# Shaping a minibinder against a bacterial YdhG-like protein

The starting design is a 73-residue minibinder with two helices. Its second helix lies across a bacterial YdhG-like domain-containing protein, running from a positively charged target helix over a patch of aromatic side chains.

Target: MPADPPVAKDIDEYIAGFPPAVQEILRRIRAIVREVAPDAVERISYRMPAFALDGIWIYFAAFKGHIGVYPPVRGNDRLNEALKPYKNEKGNLRFPFSRPIPYALIKRVVKALLEEHLERVALRRQARHKKRKTRSRAAR

Starting binder: GLYRQLRRLKRRLRRLLARKRIIKRAMRAAGGGDPELTDALLTVKDAIDHVKTAIDSTEDMIEDAEEAAEDSQ

The two are predicted to dock like this:
Amino acid sequence: MPADPPVAKDIDEYIAGFPPAVQEILRRIRAIVREVAPDAVERISYRMPAFALDGIWIYFAAFKGHIGVYPPVRGNDRLNEALKPYKNEKGNLRFPFSRPIPYALIKRVVKALLEEHLERVALRRQARHKKRKTRSRAAR
Amino acid sequence: GLYRQLRRLKRRLRRLLARKRIIKRAMRAAGGGDPELTDALLTVKDAIDHVKTAIDSTEDMIEDAEEAAEDSQ
Repeated sequence: MPADPPVAKDIDEYIAGFPPAVQEILRRIRAIVREVAPDAVERISYRMPAFALDGIWIYFAAFKGHIGVYPPVRGNDRLNEALKPYKNEKGNLRFPFSRPIPYALIKRVVKALLEEHLERVALRRQARHKKRKTRSRAAR
Repeated sequence: GLYRQLRRLKRRLRRLLARKRIIKRAMRAAGGGDPELTDALLTVKDAIDHVKTAIDSTEDMIEDAEEAAEDSQ
């Protein structure tokens, strides 16, 4: 069984473990996420860089031959059409190092994932608000 | 290791999917609109998304580790 990869404690340490060319790619993706969501907090989760804003909404990582970005974009048919060359058979986004990294497309992905996440947060808050109202009426 | 982690994640996914089915069945029986069931459904969907991310990224890490082992033969 292969040994587990080391777990970085933060995104700086994670990036430092890669070759310089990969470090630059990871820094640029990190900068894109910070630009789109300046209030998001950096995390390491499942051994990967992640960003949280009322929960984690994006992960990204470098692999031997590609950058992975998670989760998949659920909606936005035009964006998903543009993403087809970068999806594997399970729908996961892989940006191979053998091609130029499409930073503008990655920024569109980051914006879409944030939008989808904020919609989910709003729906959960609405459901929890209704839950508190029901419990408050019953307690009276 | 990574293989044991993958097995545990796949088991967790199966349990979460089963719980989602139970919640959906309860929602149909209640006629919809129950805020406790709605909150439960959204919570389990969120957990499923995170576990799927963990499975998929763990599979990529395993692929990298297997390539490294082959390269060192």

All structures and binding effects here are computed by a model rather than measured. Each candidate makes swaps in the binder and is compared with the best design so far.

## S57Q

Binder S57 rests against target M48 and Y70. What does a longer glutamine do here?

The candidate ranks worse. Q57 keeps target M48 but loses Y70, suggesting that room is limited.

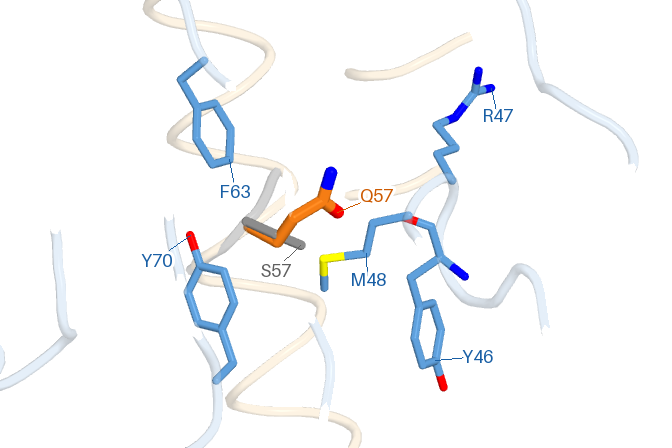
S57Q near target M48 and Y70, with the old side chain gray, the new one orange and target residues blue. Throughout, dashed lines are the polar contacts of just the one model drawn; the description keeps to bonds found in a majority of the models.

## Q5Y/A54D/D60G/E67R

Binder Q5 grazes target R47, A54 meets target Y46, and E67 pairs with target K64. Binder D60 engages target F63, H66, Y70 and R94. What if all four change?

This ranks far worse, with no reliable placement on the target. Stripping D60's polar bonds and facing a lysine with arginine are plausible causes, though neither is isolated.

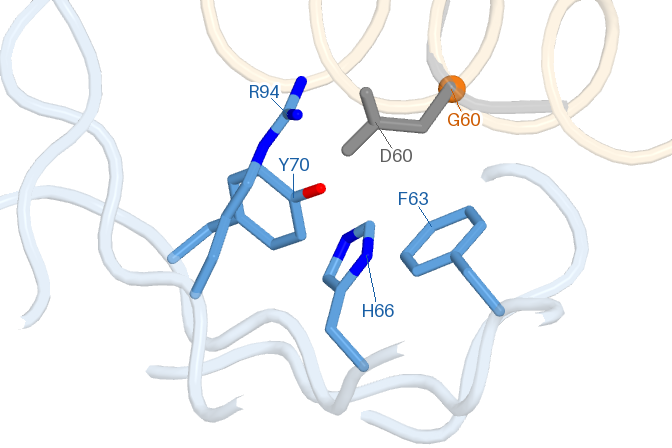
D60G laid onto the earlier pose, beside target F63, H66, Y70 and R94.

## Q5L/L42M/D56P/D71N

Binder Q5 brushes target R47, L42 lies against target L123 and R124, D56 bonds to target K90 and N92, and D71 pairs with target K64. How do these swaps fare?

They rank far worse. The binder shifts, bringing M42 to the target's aromatic patch and P56 to target A127. Proline may distort the helix.

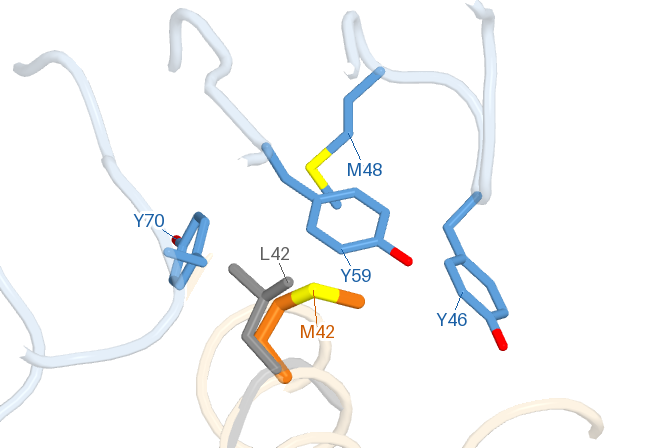
L42M among target Y46, M48, Y59 and Y70, with the old binder laid onto the new pose.

## Q5Y/D39Y/E59Q/D71E

Binder Q5 skims target R47, while salt bridges join D39 to target R128 and K131, E59 to target K90, and D71 to target K64. What follows from replacing them?

The result ranks far worse. The pose moves and those bridges vanish, though Y39 touches target R128. Together, the charges may help align the helix.

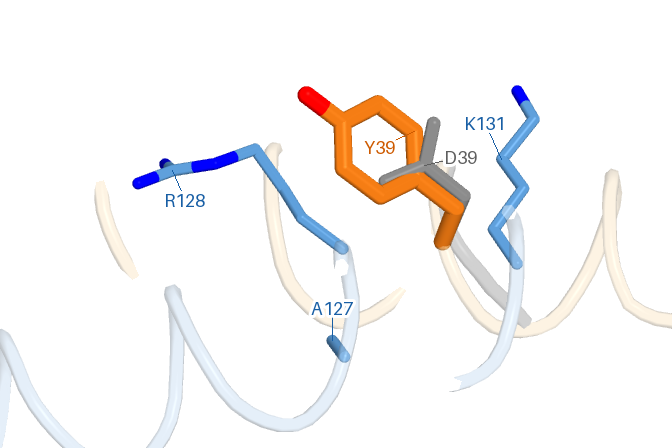
D39Y near target R128 and K131, with the old binder laid onto the new pose.

## T43R/D56Q

Binder T43 hardly reaches target R124 and R128, and D56 bonds to target K90 and N92. How does a more positive surface fare?

It ranks worse. Q56 keeps target N92 but loses the salt bridge, and R43 approaches target K131. Like-charge repulsion probably contributes.

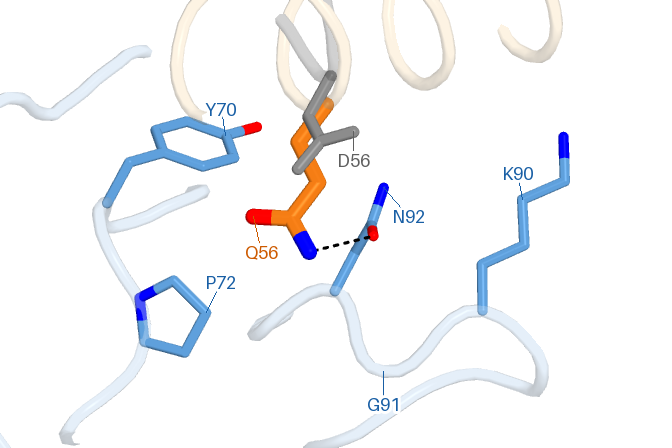
D56Q beside target Y70, P72, K90 and N92.

## G1W/T53E/D56S/A65V

Binder G1 grazes target D4, T53 sits against target Y59 and Y70, D56 engages target K90 and N92, and A65 meets target P2. What does this combination bring?

It ranks far worse, and no dependable pose emerges. Burying glutamate against the tyrosines could be costly, but the other swaps may share the blame.

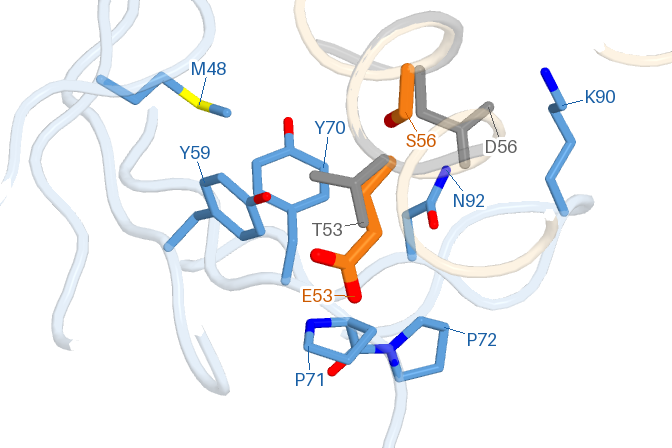
T53E/D56S laid onto the earlier pose, near target Y59, Y70, K90 and N92.

## P35D

Binder P35 leans on target K130 and K131. What does an acid do beside these lysines?

The ranking is about the same. D35 keeps both contacts and hydrogen-bonds to target T134, but this peripheral bond seems to add little.

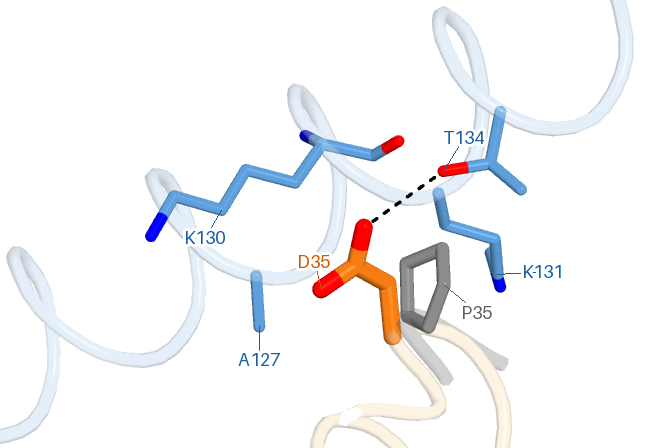
P35D beside target K130, K131 and T134.

## T53V

Binder T53 nestles against target Y59 and Y70. What happens when its hydroxyl becomes a methyl?

The candidate ranks better and becomes the best design so far. V53 keeps both tyrosines and adds target P71, while binder H50 gains a hydrogen bond to the backbone of target I56. These rings apparently prefer a nonpolar neighbor.

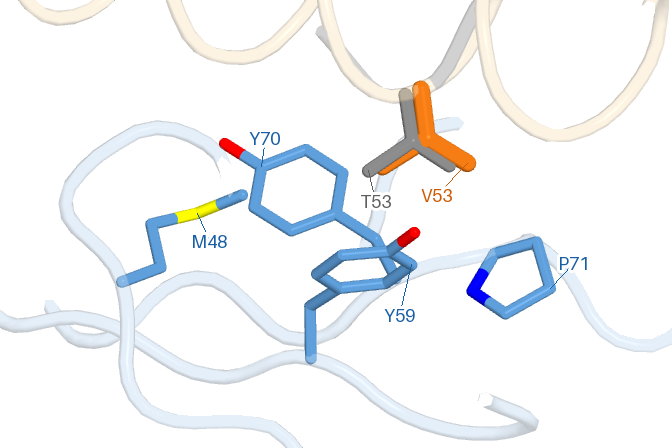
T53V among target Y59, Y70 and P71.

## S57A/E63Y

Binder S57 touches target M48 and Y70, and E63 forms a salt bridge with target R94. Where do alanine and tyrosine leave the design?

It ranks about level. A57 preserves serine's contacts, while Y63 finds no lasting partner. The bridge may be dispensable, or the effects may cancel.

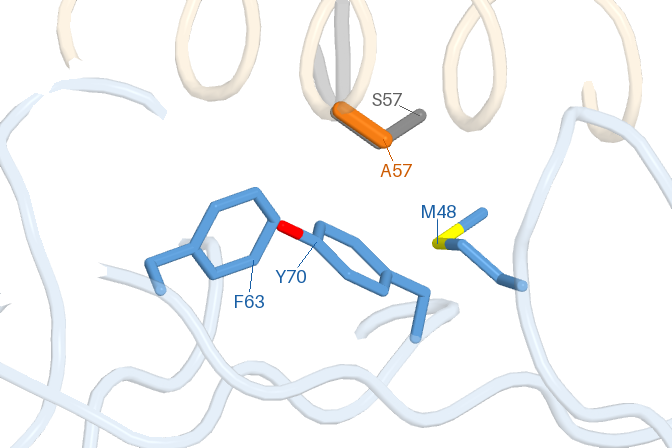
S57A beside target M48, F63 and Y70.

## I22R/S57G/D60N/D71L

Binder I22 has no regular target partner, S57 meets target M48 and Y70, D60 engages target F63, Y70 and R94, and D71 pairs with target K64. How does this set compare?

It ranks better, and all four swaps carry forward. N60 keeps those partners, now hydrogen-bonding to target R94. G57 and L71 only graze the target, and R22 stays unengaged. Binder D56 gains a hydrogen bond to target Y70, perhaps because glycine makes room, but no single swap can claim the gain.

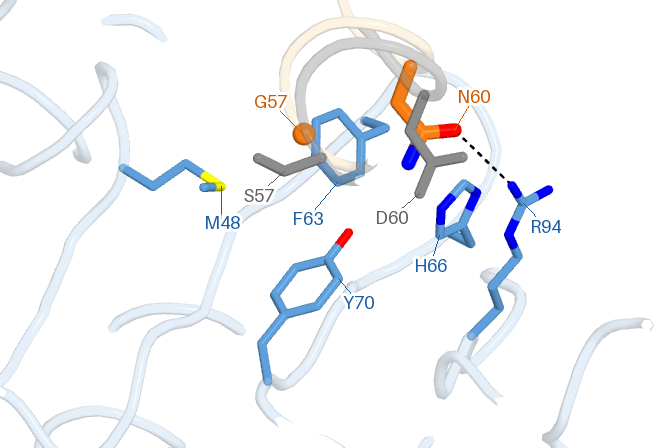
D60N/S57G near target M48, F63, Y70 and R94.

## D39L

Binder D39 now forms salt bridges with target R124 and K131. What if leucine takes its place?

The ranking hardly moves. L39 lies along target R124, A127 and R128, so nonpolar contact may offset the lost attraction.

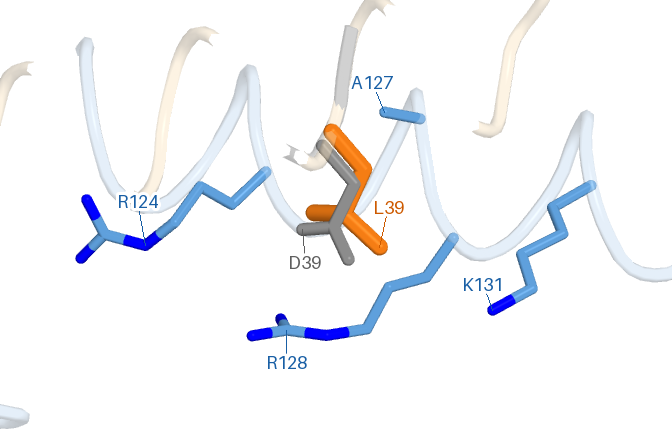
D39L beside target R124, A127, R128 and K131.

## V53S/D64P

Binder V53 fits against target Y59, Y70 and P71, while D64 touches target F63 and hydrogen-bonds to the backbone of target K64. What do serine and proline do?

The pair ranks far worse, leaving the binder's position uncertain. Serine probably gives up nonpolar contact, and proline may disrupt the helix.

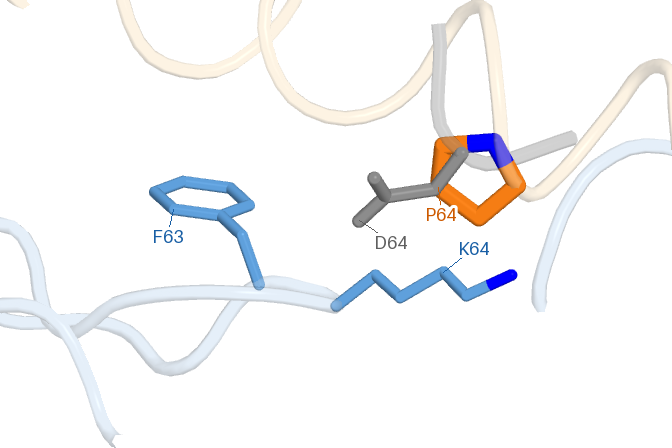
D64P laid onto the earlier pose, beside target F63 and K64.

## L2Y

Binder L2 contacts target D4, P5 and R47. Does an aromatic ring change matters?

This ranks about the same. Y2 keeps those partners, including a backbone hydrogen bond to target D4 that presumably depends little on the side chain.

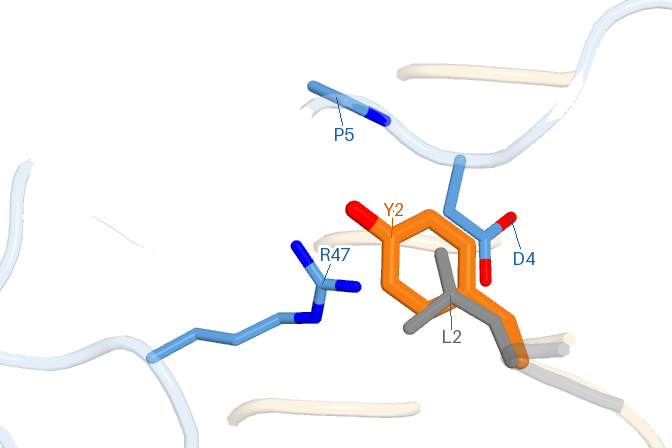
L2Y beside target D4, P5 and R47.

## E36Q/D39T/D64E/E67Y

Salt bridges link binder E36 to target R135, D39 to target R124 and K131, and E67 to target K64. Binder D64 meets target F63 and K64. What comes of exchanging these acids?

The candidate ranks worse. E64 retains its contacts, but those bridges disappear, as does binder N60's hydrogen bond to target Y70. The combined loss of attraction is a likely cause.

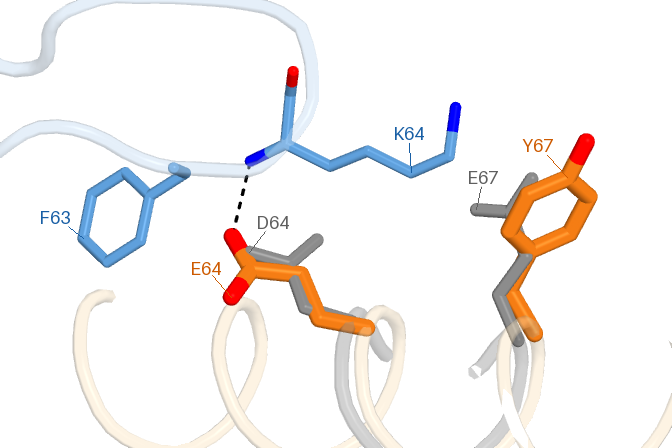
D64E/E67Y beside target F63 and K64.

## D49T/A54G

Binder D49 pairs with target R74, and A54 rests on target Y46. What follows from removing a charge and a methyl?

The design ranks better, and both swaps are kept. T49 hydrogen-bonds to target R74 and reaches target P71, while G54 only brushes target Y46. The added proline contact may help, though neither swap is tested alone.

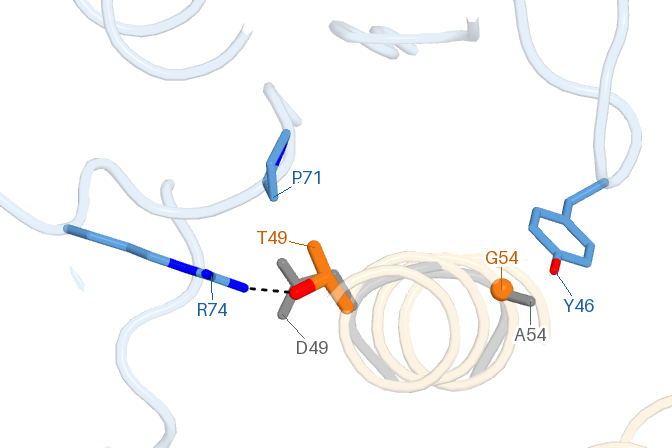
D49T/A54G near target Y46, P71 and R74.

## L71I

Binder L71 lightly touches target K64. Does different branching matter?

The ranking is essentially unchanged. I71 makes equally faint contact, probably too faint for shape to count.

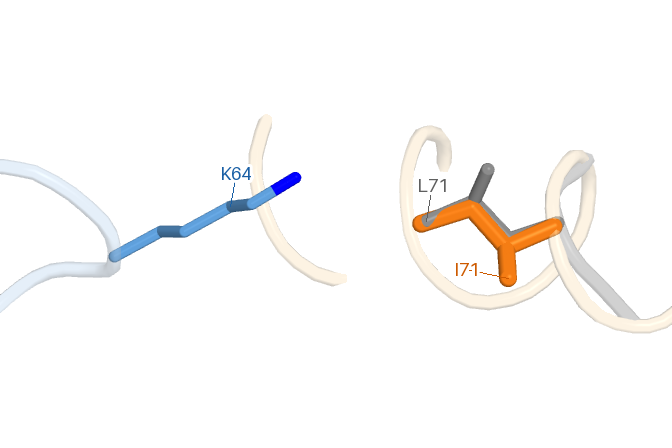
L71I beside target K64.

## D46S

Binder D46 now only skims target R120 and R124. How does serine compare?

It ranks about even. S46 has no persistent partner, and there is apparently little to lose.

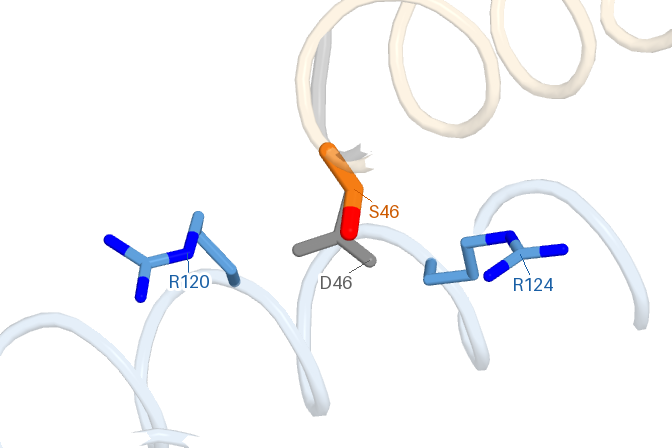
D46S near target R120 and R124.

## L42V/E59F

Binder L42 lies against target L123 and R124, and E59 pairs with target K90. What do valine and phenylalanine change?

The candidate ranks much the same. V42 keeps only target R124, and F59 disengages. The contacts do not explain why these losses are tolerated.

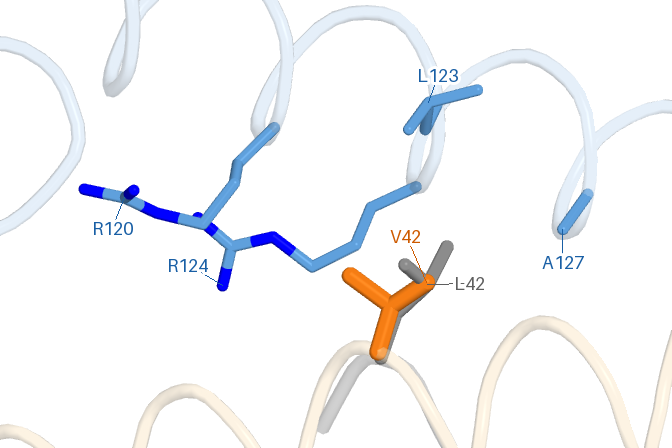
L42V beside target L123 and R124.

## What this target wants from a binder

The overall best design carries I22R/D49T/T53V/A54G/S57G/D60N/D71L. It ranks far better than the start, with a confidently predicted interface.

Final binder: GLYRQLRRLKRRLRRLLARKRRIKRAMRAAGGGDPELTDALLTVKDAITHVKVGIDGTENMIEDAEEAAELSQ

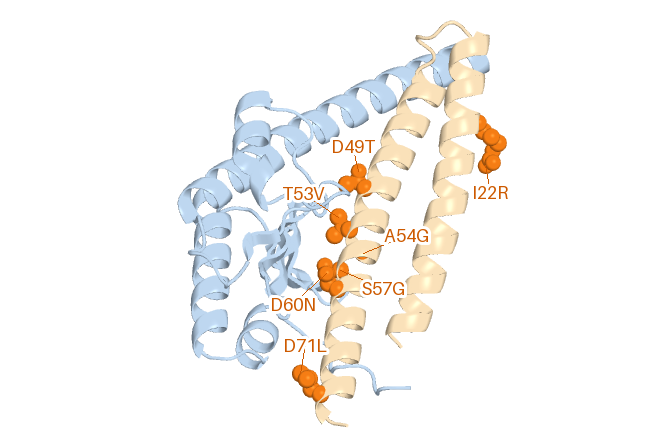
The final complex, with the target pale blue, the binder pale orange and side chains that differ from the start as orange spheres.

The predictions favor an unbroken helix with compact side chains facing the target's aromatic patch. The clearest preference is valine at binder position 53, against target Y59, Y70 and P71. Small residues at binder positions 54 and 57 and neutral hydrogen-bonding ones at 49 and 60 also appear suitable, though those gains come from combined swaps. Nearby, binder H50 bonds to target Y59, D56 bonds to target Y70 and N92, and M61 and D64 lie against target F63.

Around this center, the predictions favor keeping acids at binder positions 36, 39, 59 and 67, opposite target lysines and arginines. Losing one can be tolerated, but candidates that lose several of these rank lower. The predictions also argue against bulk at binder position 57 and, less directly, against acids at 53 or 54, positive charge at 43 or 67, and proline within the contacting helix.